# Notebook: a minibinder for a lysine-rich bacteriocin

The target is a bacteriocin from *Brevibacterium aurantiacum*.

Target sequence: MQDEATGEGFTTQAKKSPGGGTWNFGSEKVTTKAGKQKKCYSHYFHRTKRHSGSAIIGSVNVTKTASKGKWANANAYGKRSQTCKTKWSANA

Starting binder, 87 residues: SALKKALEGVSDSQIPILKPILKALKKVEKGIKKEYKKAVKAAVEAAAASGSQDQADAQSNPAVQALQKTLDTLAVDIDDIEDVIAR

In silico complex, binder last:
Amino acid sequence: MQDEATGEGFTTQAKKSPGGGTWNFGSEKVTTKAGKQKKCYSHYFHRTKRHSGSAIIGSVNVTKTASKGKWANANAYGKRSQTCKTKWSANA
Amino acid sequence: SALKKALEGVSDSQIPILKPILKALKKVEKGIKKEYKKAVKAAVEAAAASGSQDQADAQSNPAVQALQKTLDTLAVDIDDIEDVIAR
């Protein structure tokens, strides 16, 4: 019985996910050695295609690419006043 | 911000007044986060159903954008109040 907590926001079902994958994205408050920050995350998984996720906050743009069957986990950190933008791609 | 400027005038004896305000704002933030998660889920499901291209972005949805803006404002306000209380 799987009982996985989603402490980083939410996950979507594969059948209802964009591009045929599973996309977990959002933002959350974190405290790092740099102080109070916002973690902007875009985590995208695709079983059959090479894929990517992007997390963009302020001037920071992190894109991670992964092979099929692995998570592409992009995380970017910025100010809590900044807007987190997230993207996915299943176009390999 | 107006809140940050108003907080600059708060004396140490006035800090206890901020604590219930902070608690109330955190409760509001929690409720807005729940609505945000629901709106994002709906936007992602709608994009998938429409056959959207690979770079579809749930954050283009107006409801998601409005909730995001509210959460961004709340996060800053809560941080500012917490900083004053912790000084």
């Amino acid at each position: 019985m799987q009982d996985e907590a989603t402490g980083e926001g939410f996950t979507t079902q594969a059948k209802k996910s964009p591009g045929g994958g599973t996309w977990n994205f959002g933002s959350e408050k974190v405290t790092t050695k740099a102080g109070k920050q916002k973690k902007c995350y875009s985590h995208y998984f695709h079983r059959t295609k090479r894929h990517s996720g992007s997390a963009i906050i302020g001037s920071v743009n992190v894109t991670k690419t992964a092979s099929k069957g692995k998570w592409a986990n992009a995380n970017a950190y910025g100010k809590r006043s900044q807007t987190c933008k997230t993207k996915w791609s299943a176009n390999a | 911000s107006a809140l940050k400027k108003a907080l600059e005038g708060v004396s140490d004896s006035q800090i206890p007044i901020l604590k219930p305000i902070l608690k109330a704002l955190k409760k509001v933030e929690k409720g807005i986060k729940k609505e945000y998660k629901k709106a994002v889920k709906a936007a992602v499901e709608a994009a998938a159903a429409s056959g959207s291209q690979d770079q579809a972005d749930a954050q283009s949805n107006p409801a998601v954008q409005a909730l995001q803006k509210t959460l961004d404002t709340l996060a800053v306000d809560i941080d500012d109040i917490e900083d004053v209380i912790a000084r």

Every structure, contact and binding outcome below was computed by a model; none was measured.

## The 54–59 loop and its neighboring helices

The first mutant, with the starting design as the reference, carried two swaps: Ala56 to Arg in the binder's loop and Gln68 to Tyr on helix 3. It was predicted to bind far more weakly, so the reference stood. In the reference, Ala56 packed against target Trp88 and made a hydrogen bond to it through its own backbone. Gln68 sat only loosely near target Ser27, Lys38, Thr83 and Cys84. The mutant could not be placed reliably, so its new contacts are unknown. One inference is that the small alanine fits closely against Trp88, where a long arginine would not.

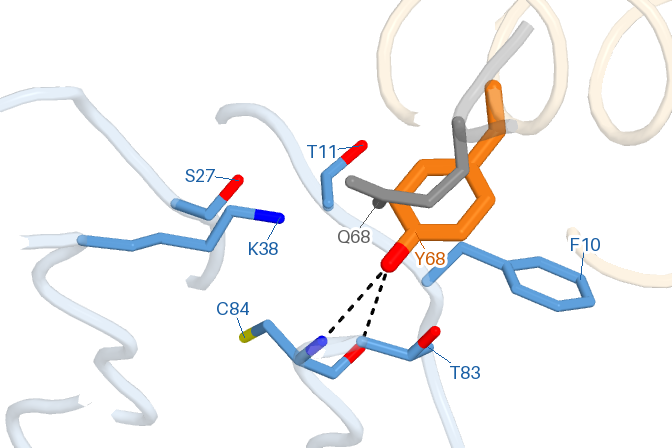
Close-up of Gln68 to Tyr, with the old side chain in gray, the new one in orange and target residues, including Lys38, Thr83 and Cys84, in blue. Only one of the repeated predictions is pictured each time, with dashes for its possible hydrogen bonds; only those that persist from model to model count as bonds in the text.

The second mutant paired Glu45 to Lys on helix 2 with Asp54 to Gly in the loop. The pair was predicted to be harmful, and the reference was kept. Glu45 had packed on target Lys16, and Asp54 on target Asn91. No dependable placement came out for the mutant. A likely contributor is charge: a lysine at 45 would face the target's own Lys16, and like charges repel.

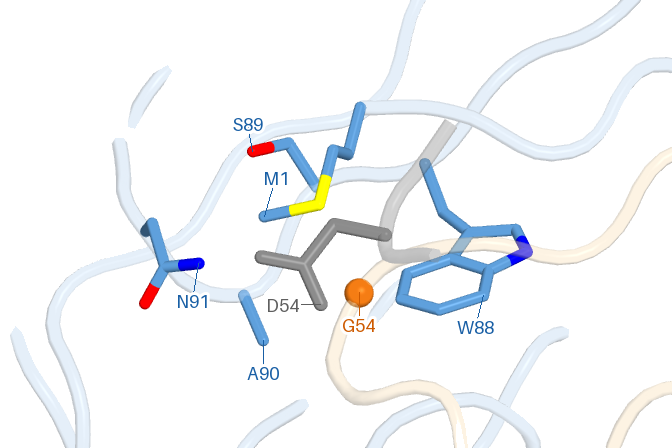
Close-up of Asp54 to Gly near target Trp88, Ser89, Ala90 and Asn91.

Next came a triple mutant: Tyr36 to Phe on helix 2, Gln59 to Lys in the loop, and Asp79 to Glu on helix 3. It was predicted to destabilize the complex badly, leaving the reference in place. Tyr36 had no steady contact to lose. Gln59 had packed on target Lys85, and its side chain had hydrogen-bonded to the backbone of Thr86. Asp79 had packed on target Arg80 and formed a salt bridge with it. The mutant's own contacts could not be read with confidence. Lys59 would probably be repelled by Lys85, though the three swaps cannot be separated.

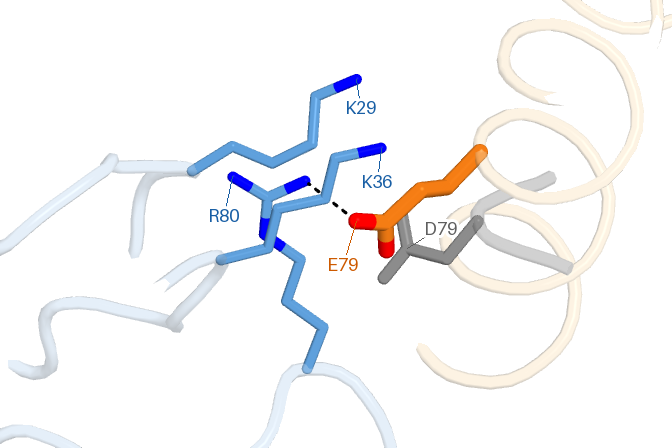
Close-up of Asp79 to Glu near target Lys29, Lys36 and Arg80.

## Asp79 and the basic edge of the target

A double mutant then joined Ala48 to Lys on helix 2 with Asp79 to Glu on helix 3. It was predicted to bind more weakly than the reference, which did not change. Ala48 had only brushed target Lys16, Ser17 and Pro18, while Asp79 held its salt bridge with Arg80. The model gave no trustworthy arrangement for the mutant. Glutamate keeps the negative charge at 79, so the clearer suspect, by inference, is the new lysine beside Lys16.

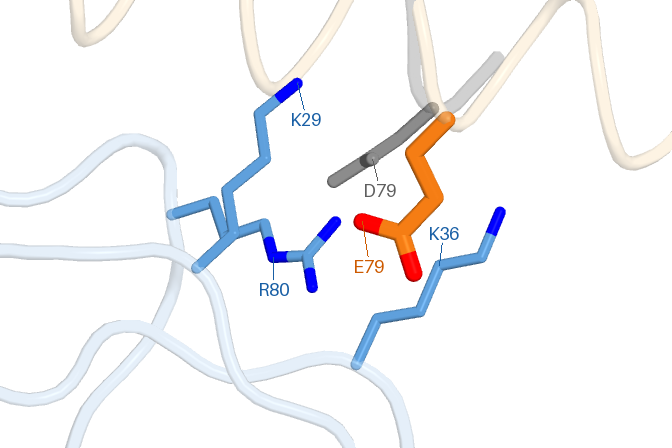
Close-up of Asp79 to Glu, with the mutant laid onto the earlier design's pose, near target Lys29, Lys36 and Arg80.

Another triple mutant combined Glu45 to Ala on helix 2 with Gln68 to Tyr and Asp79 to Trp, both on helix 3. The set was predicted to be harmful, and the reference held. The old Glu45 packed on target Lys16, Gln68 lay loosely by Lys38 and Thr83, and Asp79 was bonded to Arg80. What replaced those contacts is uncertain. The swaps removed two negative charges that faced basic target residues, which probably cost some attraction.

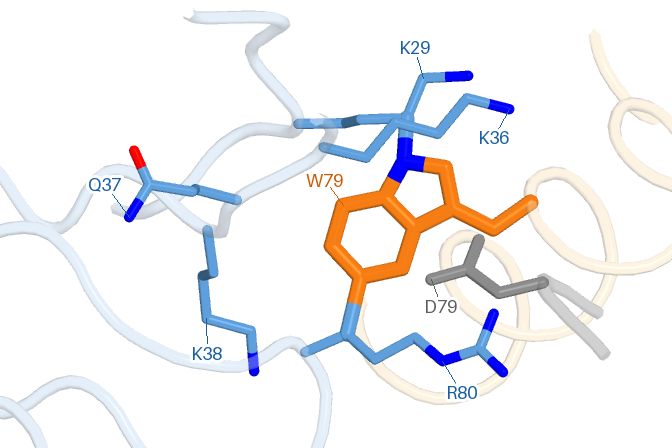
Close-up of Asp79 to Trp near target Lys29, Lys36, Gln37, Lys38 and Arg80.

The following mutant changed Glu29 to Arg on helix 2 and Asp79 to Lys on helix 3. The model predicted a large loss of binding, and the reference stayed. Glu29 of the binder had been loosely near Lys29 of the target; Asp79 had its salt bridge with target Arg80. The mutant's pose was too uncertain to interpret. Both swaps turned a negative side chain positive beside a positive target residue, so repulsion is the natural inference.

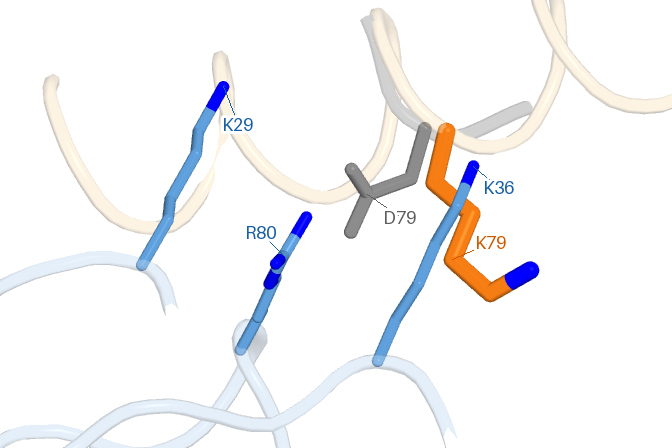
Close-up of Asp79 to Lys, with the mutant laid onto the earlier design's pose, near target Lys29, Lys36 and Arg80.

## The Trp88 side and the middle of helix 3

This mutant took three swaps: Ala48 to Gly on helix 2, Asp54 to Ile in the loop, and Ile78 to Lys on helix 3. Together they were predicted to destabilize the complex, so the reference was retained. Ala48 and Ile78 had made only glancing approaches, to target Lys16, Ser17 and Pro18 and to target Lys29 respectively. Asp54 had packed on Asn91. No reliable contacts were available afterward. A lysine at 78 would probably be repelled by target Lys29, but its share of the loss is unknown.

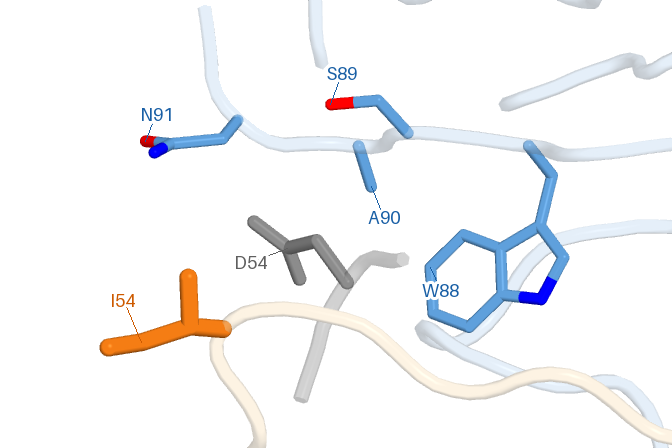
Close-up of Asp54 to Ile, with the mutant laid onto the earlier design's pose, near target Trp88, Ser89, Ala90 and Asn91.

Two loop swaps, Gln55 to Asn and Ala56 to Leu, were then joined by Asp83 to His on helix 3. This mutant was predicted to bind more weakly, and the reference remained. Gln55 had lain loosely by target Trp88 and Ser89, and Ala56 had packed on Trp88 and bonded to it through its backbone. Asp83 had formed a salt bridge with target Lys36. The replacement contacts could not be established. Histidine lacks aspartate's negative charge, so losing that salt bridge is a plausible part of the cost.

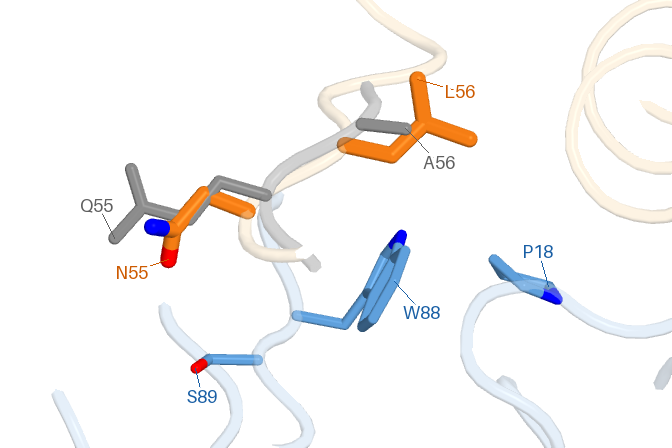
Close-up of Ala56 to Leu and Gln55 to Asn near target Pro18, Trp88 and Ser89.

The next mutant combined Gln55 to Asn in the loop with Gln68 to Met and Ile78 to Lys on helix 3. It was predicted to be harmful, and the reference was unchanged. All three original residues had only loose contacts: Gln55 near target Trp88 and Ser89, Gln68 near Ser27, Lys38, Thr83 and Cys84, and Ile78 near Lys29. The mutant's placement was not dependable. As with the earlier lysine at 78, repulsion from target Lys29 may have contributed.

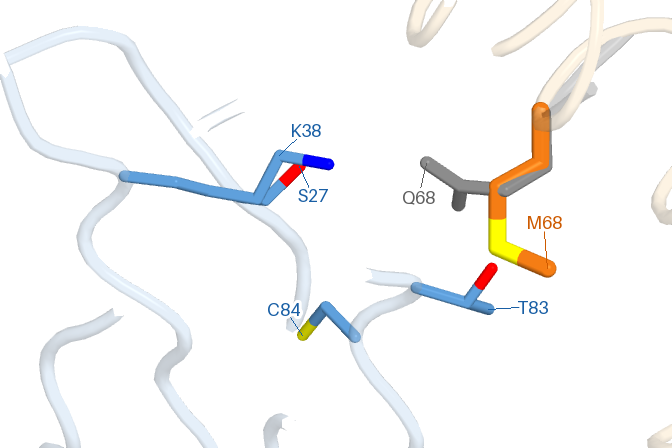
Close-up of Gln68 to Met, with the mutant laid onto the earlier design's pose, near target Ser27, Lys38, Thr83 and Cys84.

## Lys29 and the Phe25 strand

A double mutant carried Lys41 to Glu on helix 2 and Ile78 to Thr on helix 3. It was predicted to bind more tightly and became the new reference. Residue 41 had no steady target contact before or after. Thr78, however, formed a hydrogen bond to target Lys29, which isoleucine had merely approached. The pose also shifted: Val40 gained packing on target Trp23, and the backbone of Ala75 bonded to Lys29. In exchange, Val44 lost Phe25, and Gln59 lost its bond to the Thr86 backbone. Threonine's polar side chain probably suits Lys29 better than isoleucine's greasy one, though the two swaps were not tested apart.

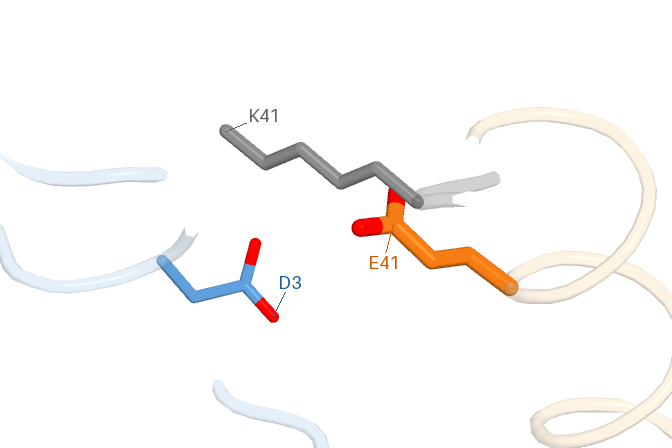
Close-up of Lys41 to Glu, with target Asp3 drawn.

On this new reference, the next mutant changed Lys37 to Glu on helix 2 and Glu82 to Lys on helix 3. It was predicted to be strongly harmful, and the reference stood. Lys37 had packed on target Phe25 and hydrogen-bonded through its side chain to that residue's backbone. Glu82 had stayed loosely near target Lys29. No confident contacts emerged for the mutant. Placing a lysine at 82, close to target Lys29, likely added repulsion.

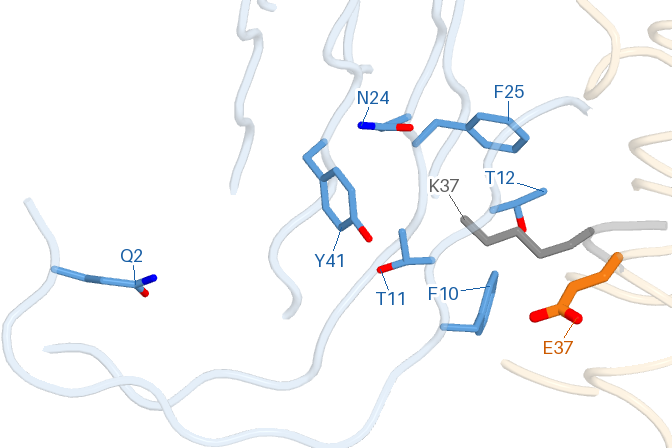
Close-up of Lys37 to Glu near target residues including Phe10, Asn24, Phe25 and Tyr41.

## The loop facing Lys85, Thr86 and Trp88

Here the swaps were Val44 to Thr on helix 2, with Gln55 to Lys and Gln59 to Asn in the loop. The triple mutant was predicted to stabilize the complex by a large margin, and it became the reference. Val44 had packed on target Pro18, whereas Thr44 packed on Trp88. Lys55 also packed on Trp88, where Gln55 had held nothing steady. Asn59 kept the packing on Lys85 and added a side-chain hydrogen bond to the backbone of Thr86. Elsewhere, Glu41 now packed on Lys16, Gln68 bonded to the Cys84 backbone, and Asp72 packed on Thr83. Lysine's long chain can lie against an aromatic ring, a likely help at Trp88, but the gain belongs to the three swaps together.

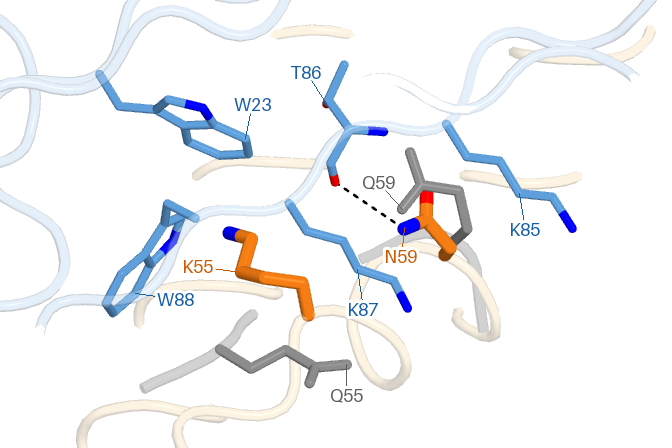
Close-up of Gln55 to Lys and Gln59 to Asn, with the old binder laid onto the new pose, near target Lys85, Thr86 and Trp88.

Two of those loop positions changed next: Lys55 to Trp and Asn59 to Gly. The mutant was predicted to bind far more weakly, and the reference was kept. Trp55 touched more of the target than Lys55 had, packing on Ser54, Lys87, Trp88 and Ser89. Asp54 also gained bonds to Ser89 and Asn91, and Asp57 a salt bridge with Lys85. But Gly59 was left with only a loose approach to Lys85, and without a side chain it could not bond to the Thr86 backbone. Glu45 lost a salt bridge with Lys16, while Glu41 and Asp72 lost their packing. These losses may outweigh the gains, though the contacts alone do not settle it.

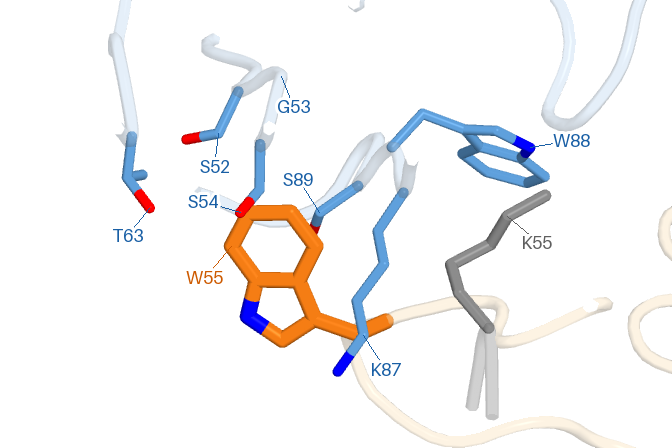
Close-up of Lys55 to Trp, with the old binder laid onto the new pose, near target Ser54, Lys87, Trp88 and Ser89.

A further loop mutant carried Gln53 to Met and Ala58 to Val. The pair was predicted to be helpful and became the new reference. The contacts do not explain why. Gln53 had been loosely near target Trp88 and Ser89, and Met53 was just as loosely near Gly19 and Trp88. Residue 58 had no steady target contact either way, and Glu45 even lost its salt bridge with Lys16, keeping only its packing there.

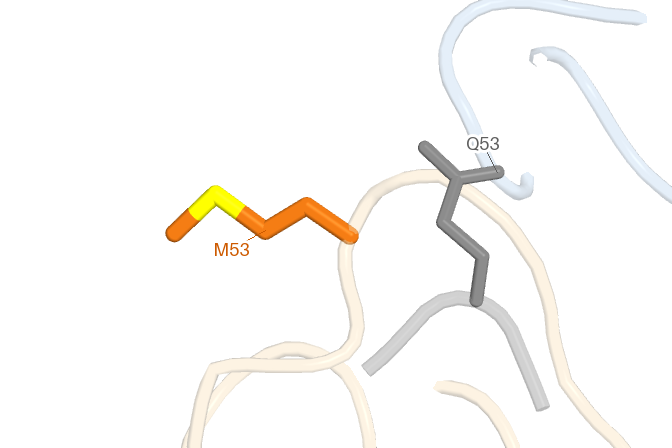
Close-up of Gln53 to Met, with the old binder laid onto the new pose and no target residue close enough to be drawn.

## The polar face of helix 3

This mutant placed leucine at three positions: Asp54 in the loop, and Gln68 and Asp72 on helix 3. It was predicted to be severely harmful, so the reference did not move. In that reference, Asp54 formed a salt bridge with target Lys49 and a backbone-to-backbone hydrogen bond with Ala90. Gln68 packed on Thr83 and bonded through its side chain to the Cys84 backbone. Asp72 had a salt bridge with Lys38, plus a hydrogen bond and packing with Thr83. The mutant's pose was unreliable, but leucine side chains can make neither salt bridges nor hydrogen bonds, which probably accounts for much of the loss.

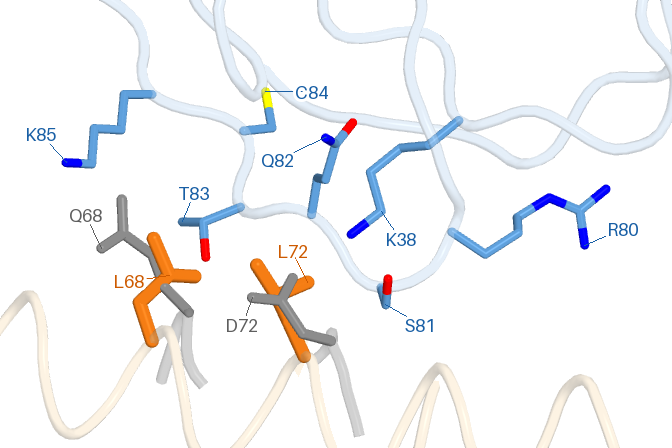
Close-up of Asp72 to Leu and Gln68 to Leu, with the mutant laid onto the earlier design's pose, near target Lys38, Thr83 and Cys84.

The next triple mutant had Glu29 to Asp on helix 2, Asn59 to Tyr in the loop, and Val76 to Ala on helix 3. The model predicted a marked weakening, and the reference held. Glu29 had only a loose approach to target Lys29. Asn59 had packed on Lys85 and bonded to the Thr86 backbone, and Val76 had packed on Ser81. New contacts could not be assigned. Tyrosine is much larger than asparagine and may not fit where Asn59 made its hydrogen bond.

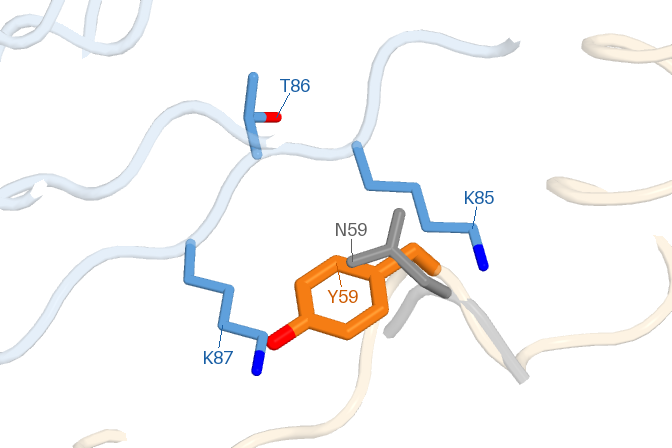
Close-up of Asn59 to Tyr, with the mutant laid onto the earlier design's pose, near target Lys85, Thr86 and Lys87.

Three acidic residues were then replaced: Glu45 by Trp on helix 2, Asp54 by Asn in the loop, and Asp72 by Ser on helix 3. The mutant was predicted to destabilize the complex greatly, leaving the reference as it was. Its pose shifted. Trp45 was only loosely near Lys16, and Asn54 lost both the salt bridge with Lys49 and the bond to Ala90. Ser72 still hydrogen-bonded to Lys38, packed on Ser81 and reached the Gln82 backbone, but it lost Thr83. Val76 gained packing on Arg80. The likely cost is lost charge attraction, since none of the new side chains is negative.

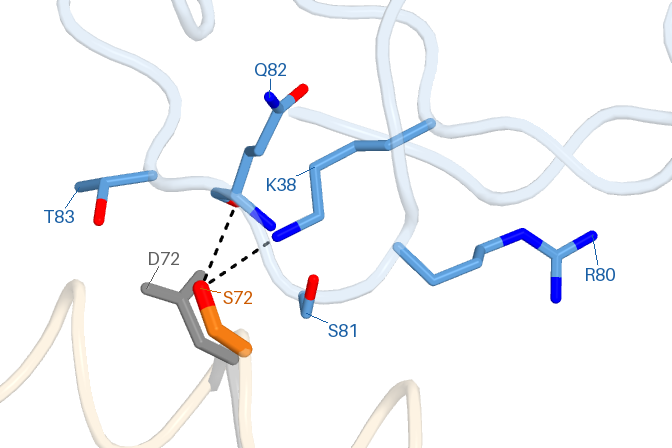
Close-up of Asp72 to Ser near target Lys38, Arg80, Ser81, Gln82 and Thr83.

## Trp23, Phe25 and the edges of the helices

One mutant changed Tyr36 to Trp and Lys37 to Gly on helix 2, and Glu82 to Asp on helix 3. It was predicted to be very harmful, and the reference stayed. Tyr36 and Lys37 had both packed on target Phe25, while Glu82 was loosely near Lys29. The mutant's contacts remained unclear. Glycine has no side chain to cover Phe25, a probable contributor to the loss.

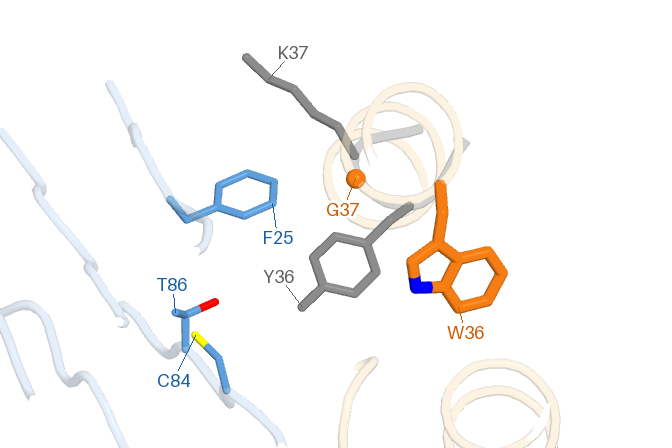
Close-up of Lys37 to Gly and Tyr36 to Trp, with the mutant laid onto the earlier design's pose, near target Phe25, Cys84 and Thr86.

Another mutant combined Val40 to Ile on helix 2, Ala56 to Tyr in the loop, and Gln68 to Asp on helix 3. It was predicted to bind far more weakly, and the reference was retained. Val40 had packed on target Trp23 and Phe25, Ala56 on Trp88, and Gln68 on Thr83 with a bond to the Cys84 backbone. No trustworthy pose showed what followed. Aspartate is shorter than glutamine and may not reach that backbone, although the other two swaps could matter as much.

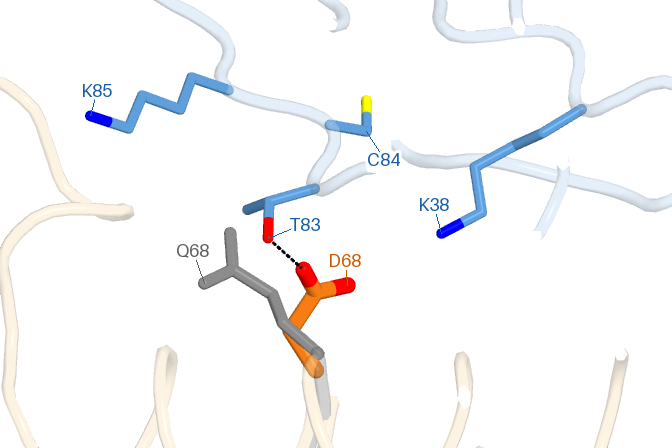
Close-up of Gln68 to Asp near target Lys38, Thr83, Cys84 and Lys85.

## The best design and what this target wants

The overall best was the mutant that added Met53 and Val58. It also carried Glu41, Thr44, Lys55, Asn59 and Thr78, and it was predicted to bind far more tightly than the starting design.

Final binder sequence: SALKKALEGVSDSQIPILKPILKALKKVEKGIKKEYKKAVEAATEAAAASGSMDKADVNSNPAVQALQKTLDTLAVDTDDIEDVIAR

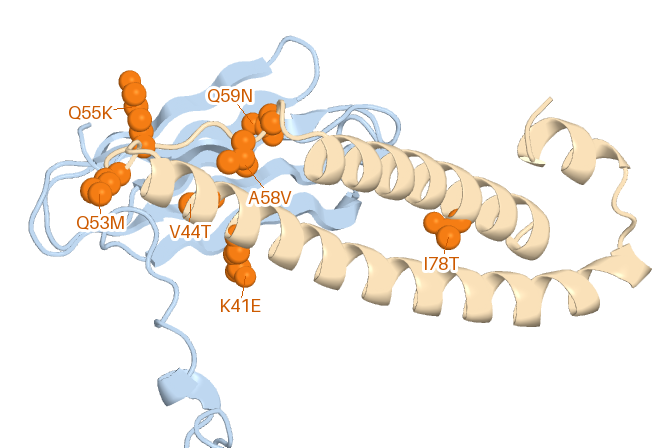
The whole final complex, with the target in pale blue, the binder in pale orange and the side chains that differ from the start as orange spheres.

This target presents many lysines and an arginine, and the predictions favor acidic binder residues opposite them: Glu45 at Lys16, Asp54 at Lys49, Asp72 at Lys38, Asp79 at Arg80 and Asp83 at Lys36. Every mutant that replaced one of these was predicted to be worse, even when Asp79 became glutamate, but always alongside other swaps. New lysines near Lys16, Lys29 or Lys85 are best avoided.

Between the charges, the predictions favor close packing. Val40, Tyr36 and Lys37 cover Trp23 and Phe25, and Ala56 sits on Trp88, where arginine, leucine and tyrosine all appeared in weaker mutants. Lys55 suits the same tryptophan; the larger Trp55 made more contacts there, yet its mutant did worse.

Small polar side chains also have their places: Asn59 at Lys85 and the Thr86 backbone, Gln68 at Thr83 and the Cys84 backbone, and Thr78 at Lys29. Tyrosine, methionine, leucine and aspartate at 68 all came in losing combinations, as did lysine, glycine and tyrosine at 59. Since no swap was tested alone, each of these preferences is a lead to check, not a settled rule.